The target is a type II toxin-antitoxin system RelE/ParE family toxin from Dyadobacter.

Target sequence: MAAYRLKFTPEAILDISEASEYYESEKPGLGRRFKALVKGKLILIKESPLIYEVKYGDVRFAMVDFFPYSIHFTVNSPAHIIQVHAVLCQYRNPSKFWKGFDS

Starting antibody Fv: VH: QVQLVQSGAEVKKPGASVKVSCKASGYTLEQGDINWVRQAPGQGLEWMGWIEPVPGTTNYAQKVQGRVTMTADTSTSTAYMDLRSLRSDDTAVYYCARDDFRTHILAMDVWGQGTTVTVSS VL: DIVMTQTPLSLSVTPGQPASISCKSSQSVVNSFGINKLYWYLQKPGQPPQLLIYKASNRFSGVPDRFSGSGSGTDFTLKISRVEAEDVGIYYCMQALNGRYTFGQGTKVEIK

Structure prediction before any mutation:
């Protein structure tokens, strides 16, 4: 069994850090908990990437446990690479939670 | 239907302890924290602390620090508040209340029915 | 801890008339994301508290639109545009900054 490697876009890295900072601003330790659950889901994706449903084109979504976020990734099976493109909030207007200003 | 159902009324003597239970249904206990809030007769609301059910992290109000222990058992979906060295001014209704990490509220949105604890000689 | 001060502490209102409750904090309740961590609760007689307004101005699900919250920083207001008999009870503001909560003293609202 060949192991997949995870690769991240700059946008996905920023997504994770911004969400973590937001949750930490709500409650001490909550940002750390969010990142731990993202990491846990990434481990599961790495082990079995193809069980996750393709939603658009070749992009697959996996839900982060307990938080309203999903991990968006593609799988290059021949190269054994998983490209993480984004980690996005499922609410219609995610900035509304954080700042309440933009649509 | 999200519900928090608490244990029944307690009568205690000074120096004893009390343990109040709070059973959650309609959601997964790991999704948020459980807060404990008390209300002495004719008085306002007083936050006592919260517990994050996993991994069990607590944050206690200074007034009760050292006398309170909050725990949670995810296998039974139940949170507990244990208050020791009871005094007559601990006479109050004790509420549990949850927040939910999946909502945009992130504060107490669902409350239990309350548990009356009476401390008298 | 942040002290929350409500005024008035008691309010007697003719049905159909407006009511206004002030809540002032001893320091800003704005978090690092610019969010006012200020909440309003109603405790009806014989009931547990129920959430009315979250993050200063957002009505909780099922709360009538006659309730509105406003303010920022240290000064907040709850308004009831037309008080009804079912609105009787004690209103509390609460701050939730940094995961530590404090309530105001409460404002008792009665029908005159």
């Amino acid at each position: 069994m060949a192991a997949y490697r995870l690769k991240f876009t700059p946008e996905a890295i920023l997504d994770i850090s911004e969400a973590s900072e937001y949750y930490e601003s709500e409650k001490p330790g909550l940002g750390r908990r969010f990142k731990a659950l993202v990491k846990g889901k990434l481990i599961l994706i790495k082990e079995s990437p193809l069980i996750y449903e393709v939603k658009y084109g070749d992009v697959r979504f996996a839900m982060v446990d307990f938080f309203p976020y999903s991990i968006h990734f593609t799988v290059n099976s021949p190269a054994h690479i998983i490209q993480v493109h984004a980690v996005l909030c499922q609410y219609r207007n995610p900035s509304k939670f954080w700042k309440g200003f933009d649509s | 239907q999200v519900q928090l159902v608490q244990s029944g009324a307690e009568v205690k003597k000074p120096g004893a302890s009390v343990k109040v239970s709070c059973k959650a249904s309609g959601y997964t206990l790991e999704q948020g924290d459980i807060n404990w809030v008390r209300q002495a007769p004719g008085q306002g609301l007083e936050w006592m602390g919260w517990i994050e059910p996993v991994p069990g992290t607590t944050n206690y109000a200074q007034k009760v620090q050292g006398r309170v222990t909050m725990t949670a058992d995810t296998s039974t979906s139940t949170a507990y508040m244990d208050l020791r060295s009871l005094r007559s001014d601990d006479t109050a209704v004790y509420y549990c209340a949850r927040d939910d990490f999946r909502t945009h509220i992130l504060a107490m949105d669902v409350w239990g029915q309350g548990t009356t604890v009476t401390v008298s000689s | 801890d942040i002290v929350m001060t409500q005024t008035p502490l008691s309010l007697s209102v003719t049905p159909g008339q407006p009511a206004s409750i002030s809540c002032k904090s001893s320091q800003s309740v704005v978090n690092s994301f610019g969010i006012n961590k200020l909440y309003w609760y109603l405790q009806k007689p014989g009931q547990p508290p129920q959430l009315l307004i979250y993050k200063a101005s957002n009505r909780f699900s099922g709360v009538p639109d006659r309730f509105s919250g406003s303010g920022s920083g240290t000064d907040f207001t709850l308004k009831i545009s037309r008080v009804e008999a079912e609105d009787v009870g004690i209103y509390y503001c609460m701050q939730a900054l940094n995961g530590r909560y404090t309530f105001g003293q409460g404002t008792k609202v009665e029908i005159k």

All structures and binding changes here are computed predictions, not measurements.

The first trial is H:F101M (H: and L: mark the binder's heavy and light chains, unprefixed residues are the target's, and each chain is numbered sequentially). Engineered into the starting design, our first reference, the change is predicted to preserve binding. H:Phe101, in CDR-H3, lies against Leu30, Arg33 and Phe67. Methionine keeps these partners and reaches Phe66, so a flexible hydrophobic side chain seems able to stand in for the ring. With no clear gain, the reference stays.

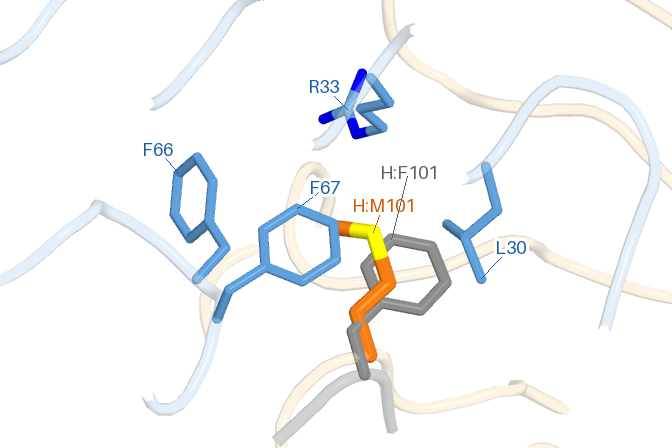
H:F101M beside Leu30, Arg33, Phe66 and Phe67, with the old side chain gray, the new one orange and target residues blue. Only one of the repeated predictions is pictured each time, with dashes for its possible hydrogen bonds; the discussion ignores those that don't recur across predictions.

In the presence of L:K55M, predicted binding appears diminished. L:Lys55, in CDR-L2, hydrogen-bonds to Tyr22 and forms a salt bridge with Glu26. Methionine lacks the charged amine these require, which is a plausible cause, but the variant cannot be placed reliably on the target, so its contacts are unknown.

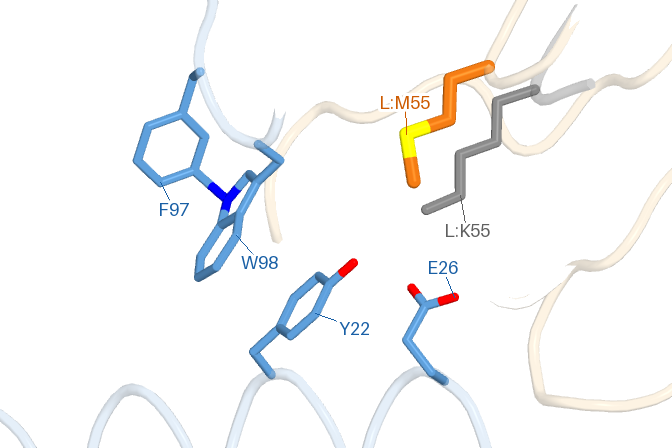
L:K55M beside Tyr22, Glu26, Phe97 and Trp98.

In silico, the affinity of the L:N31G and L:A96M variant declines relative to the reference. Glycine gives up the hydrogen bond and packing that L:Asn31 makes with Ser25 from CDR-L1. In CDR-L3, L:Ala96 only grazes Glu26, and methionine finds no lasting partner. Either change could be responsible, and neither is kept.

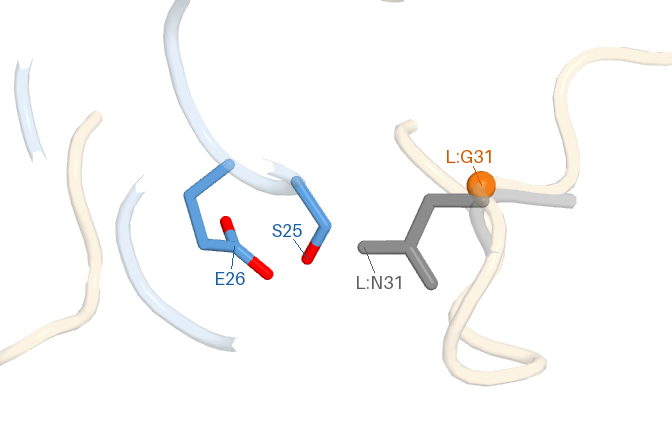
L:N31G beside Ser25 and Glu26.

Relative to the reference, H:L106G is predicted to make an equivalent binder. Removing this CDR-H3 leucine sacrifices its packing against Tyr22 and most of its contact with Glu26. However, H:His104 now meets Tyr22 and hydrogen-bonds to Tyr23, which may compensate. The leucine stays.

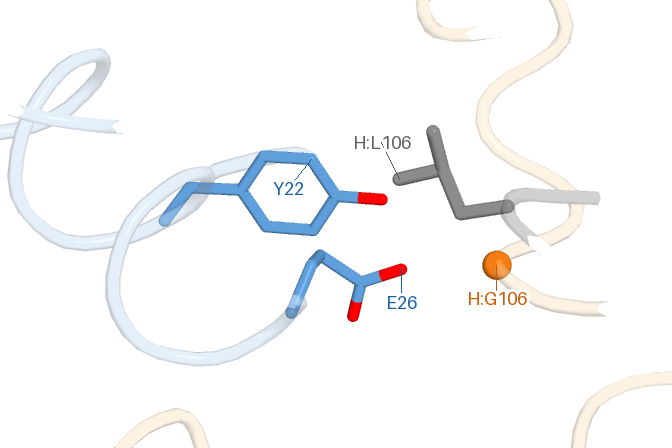
H:L106G beside Tyr22 and Glu26.

Engineered into the reference, H:E52F tightens predicted binding. H:Glu52, in CDR-H2, forms a salt bridge with Arg33, whereas phenylalanine rests on Lys27, Gly29 and Leu30. Elsewhere, H:Trp50 gains Pro28, H:Val54 packs against Arg33, and L:Gly99 makes a backbone hydrogen bond with Glu26. A glycine leaves the target backbone open to a flat ring, and covering this patch seems worth more than the ion pair. This variant becomes the reference.

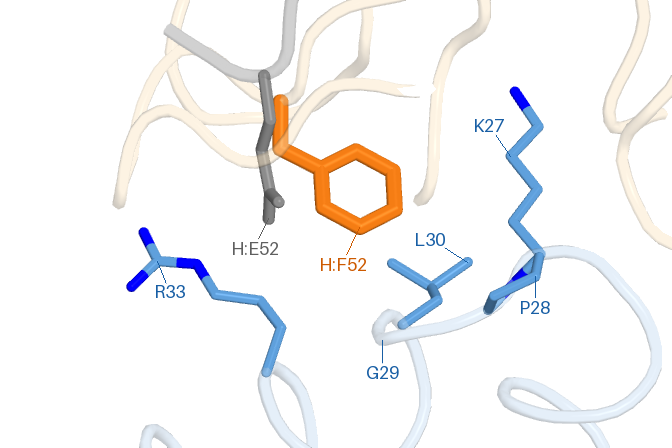
H:E52F beside Lys27, Pro28, Gly29, Leu30 and Arg33.

With H:E30L and H:T103V present, modelled binding appears greatly diminished. Leucine touches Phe66 from CDR-H1 just as the glutamate does, and valine, in CDR-H3, trades a faint contact with Tyr91 for one with Phe97. Both changes remove polar groups, but the contacts do not explain so large a drop. The pair is discarded.

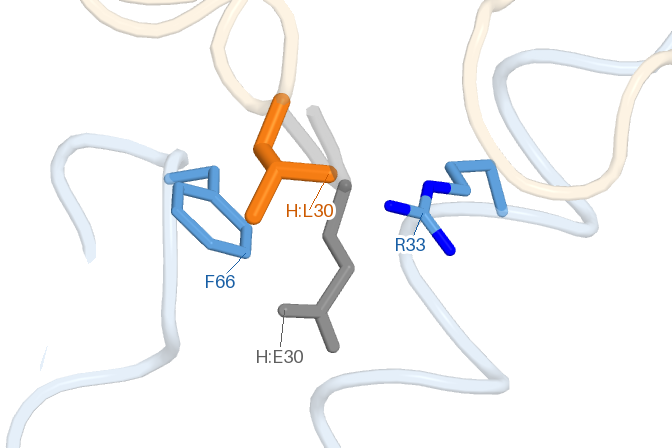
H:E30L beside Arg33 and Phe66.

The computed affinity of the H:F52W variant declines relative to the reference. Tryptophan keeps Gly29 and Leu30 but exchanges Lys27 for Arg33, while H:Asp33 stops packing against Lys27 and H:Trp50 leaves Pro28. The larger ring probably fits this target loop less well, and phenylalanine stays.

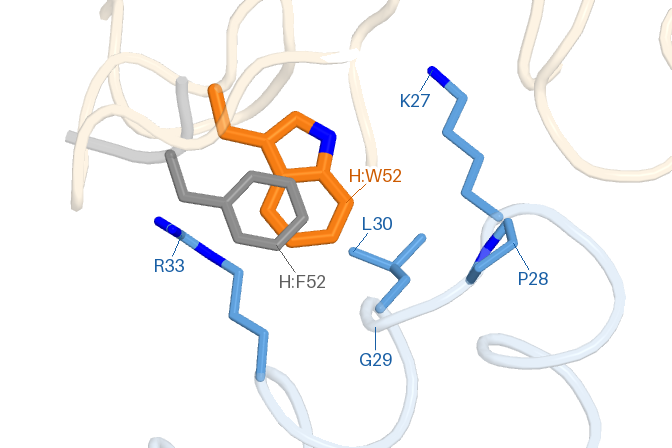
H:F52W beside Lys27, Pro28, Gly29, Leu30 and Arg33.

Compared with the reference, H:H104P makes a better predicted binder. In the reference, the histidine lies against Cys89 and Tyr91; proline sits on Phe97 and Gly100 instead. The light chain also gains hydrogen bonds to the target backbone: L:Tyr54 to Gly100, L:Lys55 to Trp98 and L:Asn58 to Lys99. Proline restricts its own backbone, and may hold CDR-H3 in a shape that lets both chains engage this stretch. The change joins H:E52F in the reference.

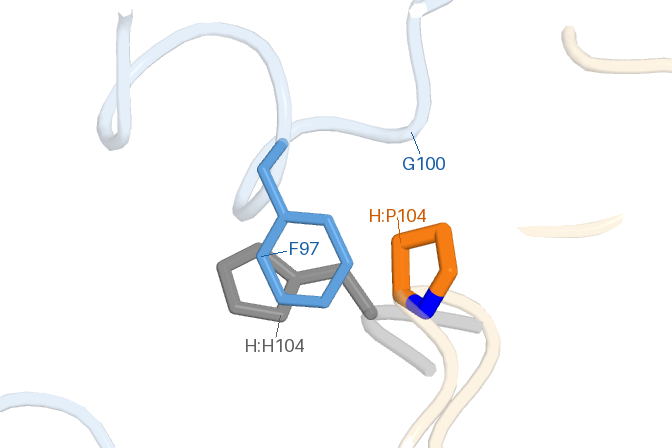
H:H104P beside Phe97 and Gly100, with the old binder superimposed on the new pose.

Introduced together, H:T103I and L:N31P are predicted to loosen binding sharply. Isoleucine brushes Phe97 as threonine does, while proline loses the asparagine's slight contact with Ser25 and Glu26. Further away, H:Pro104 leaves Gly100, L:Tyr54 loses its hydrogen bond there, and L:Ile35 leaves Lys99. The damage may thus be indirect, though it cannot be assigned to one change. Neither is kept.

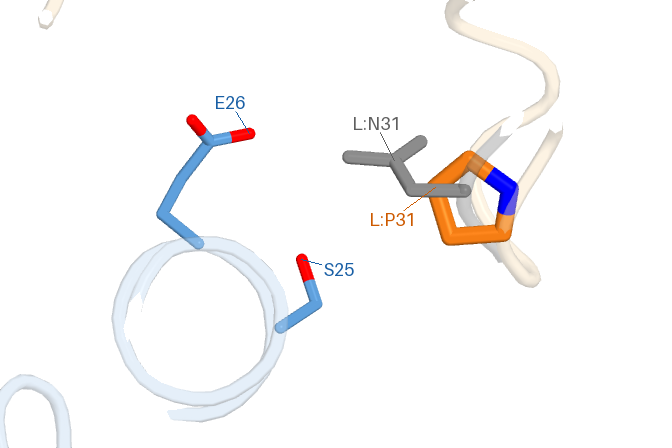
L:N31P beside Ser25 and Glu26.

In the presence of H:R102K and H:P104Q, predicted binding appears unaffected. Lysine, in CDR-H3, adds Phe67 to the arginine's contact with Phe66. Glutamine abandons Phe97 and Gly100 to hydrogen-bond with Tyr23 and touch Pro68, and CDR-L1 loses packing against Trp98 and Lys99. Gains and losses may cancel, and the reference is unchanged.

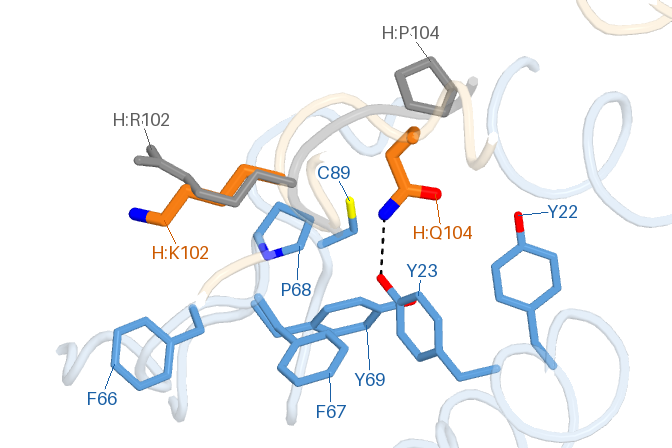
H:R102K and H:P104Q beside Tyr22, Tyr23, Phe66, Phe67 and Pro68.

In silico, the affinity of the H:E30D and L:Y54L variant falls far below that of the reference. Aspartate retains both the charge and the Phe66 contact, although H:Thr28 loses its own contact with that ring. Leucine loses the framework tyrosine's packing and hydrogen bond at Gly100. The missing hydroxyl is a tempting explanation, but the shorter acid may matter too. Both changes are dropped.

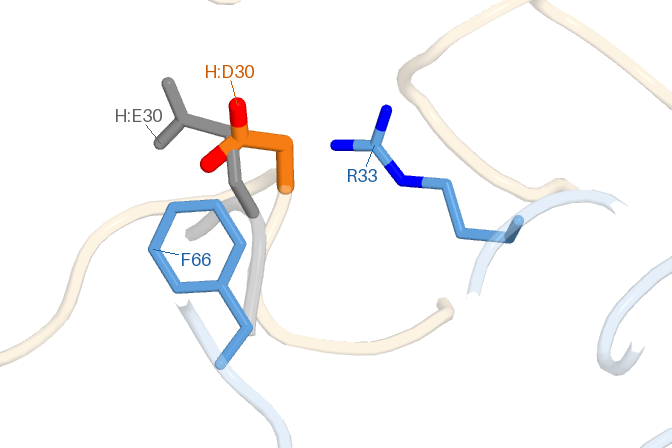
H:E30D beside Arg33 and Phe66.

Relative to the reference, H:D33Q with H:R102F is predicted to make a much poorer binder. In CDR-H1, glutamine replaces the salt bridge from H:Asp33 to Lys27 with a neutral hydrogen bond. Phenylalanine lies on Phe67 and Pro68 rather than the arginine's Phe66. H:Trp50 also loses Lys27, and L:Tyr54 its bond to Gly100, suggesting that the pair disturbs the wider fit. The reference stands.

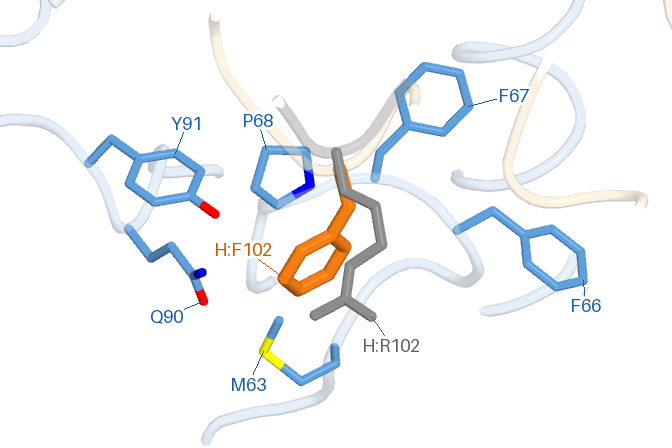
H:R102F beside Phe66, Phe67, Pro68 and Tyr91.

Made alone in the reference, H:E30M loosens predicted binding. Methionine meets Phe66 as glutamate does, so the contacts offer no explanation. The glutamate, which stays, might contribute longer-range attraction to a basic residue such as Arg33, but that is conjecture.

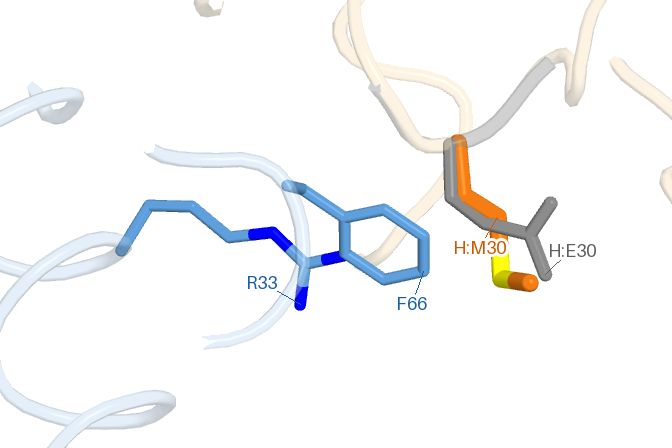
H:E30M beside Arg33 and Phe66.

With L:I35A and L:N58Y present, modelled binding appears unaffected. L:Ile35, in CDR-L1, packs against Tyr22, Trp98 and Lys99, while alanine only just reaches Trp98. In CDR-L2, tyrosine exchanges the asparagine's contacts with Lys99 and Gly100 for packing against the target's Phe101. This aromatic contact, and a new hydrogen bond from L:Asn31 to Glu26, may offset the losses. The pair is not carried forward.

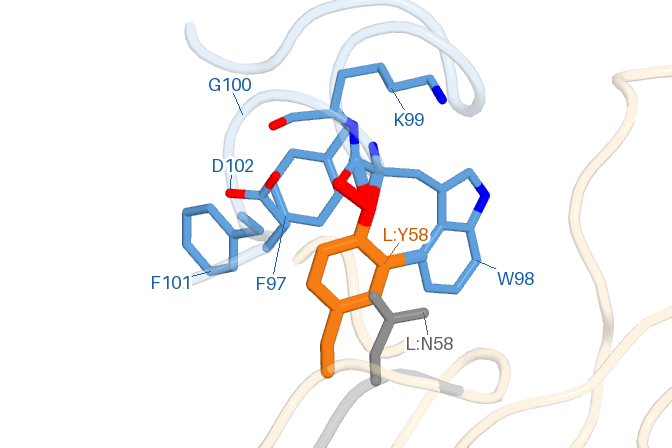
L:N58Y beside Trp98, Lys99, Gly100 and Phe101.

The computed affinity of the H:D33S and H:R102K variant improves over the reference. Serine holds Lys27 by a hydrogen bond instead of a salt bridge, perhaps affordably because H:Asp99 still pairs with that charge. Lysine again spans Phe66 and Phe67, and H:Leu106 gains Tyr23. Since neither change is tried alone, the credit belongs to the pair, and both enter the reference.

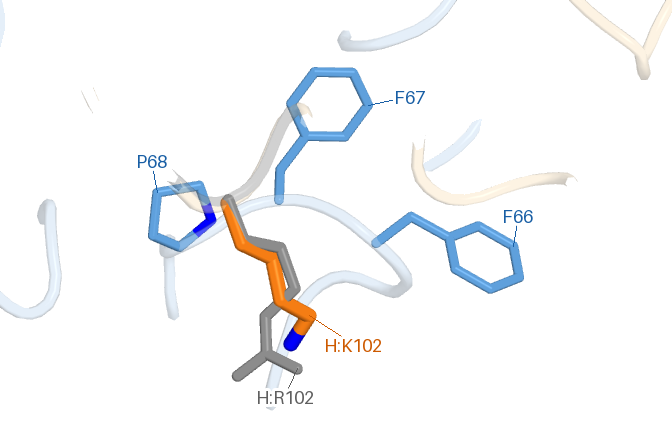
H:R102K beside Phe66, Phe67 and Pro68.

Against this reference, H:T103I with H:P104I makes a far poorer predicted binder. H:Ile103 loses the threonine's slight touch on Phe97, and H:Ile104 keeps Phe97 but swaps Gly100 for Tyr22. H:Leu106 loses Tyr22, and the L:Tyr54 bond to Gly100 breaks. Adjacent bulky, branched side chains may reshape the loop. Neither is kept.

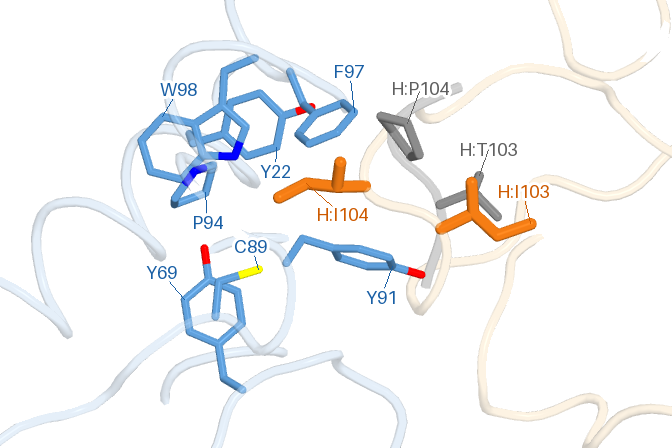
H:T103I and H:P104I beside Tyr22, Tyr91, Phe97 and Trp98.

The best design overall carries H:D33S, H:E52F, H:R102K and H:H104P. It is predicted to bind far better than the start, with a confidently modelled interface.

Final sequence: VH: QVQLVQSGAEVKKPGASVKVSCKASGYTLEQGSINWVRQAPGQGLEWMGWIFPVPGTTNYAQKVQGRVTMTADTSTSTAYMDLRSLRSDDTAVYYCARDDFKTPILAMDVWGQGTTVTVSS VL: DIVMTQTPLSLSVTPGQPASISCKSSQSVVNSFGINKLYWYLQKPGQPPQLLIYKASNRFSGVPDRFSGSGSGTDFTLKISRVEAEDVGIYYCMQALNGRYTFGQGTKVEIK

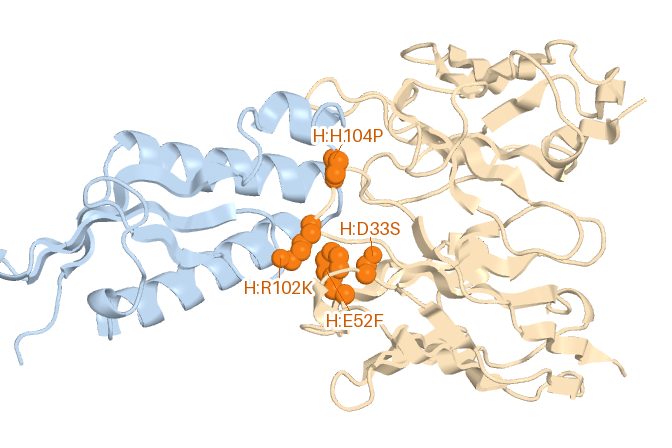
The final complex, with the target pale blue, the binder pale orange and side chains that differ from the start as orange spheres.

Against this target, the predictions favor polar partners for Glu26 and Lys27, surrounded by well-fitted packing. Glu26 pairs with the positive L:Lys37 and L:Lys55, while Lys27 takes the acidic H:Asp99 and hydrogen bonds from H:Ser33 and L:Tyr101. Beside them, Gly29 and Leu30 suit phenylalanine at H:52 better than glutamate or tryptophan. Phe66 and Phe67 take a hydrophobic side chain at H:101, either phenylalanine or methionine, and the long chain of H:Lys102, favored together with the small H:Ser33. The stretch from Phe97 to Gly100 favors proline over histidine at H:104, with light-chain hydrogen bonds to its backbone, including that of L:Tyr54. There is more latitude at H:106 and, changed together, at L:35 and L:58.

The predictions argue against methionine in place of L:Lys55 or H:Glu30. They also counsel caution with hydrophobic replacements for H:Thr103, with removing L:Asn31 or L:Tyr54, and with combining H:Gln33 and H:Phe102, although those warnings rest only on paired changes.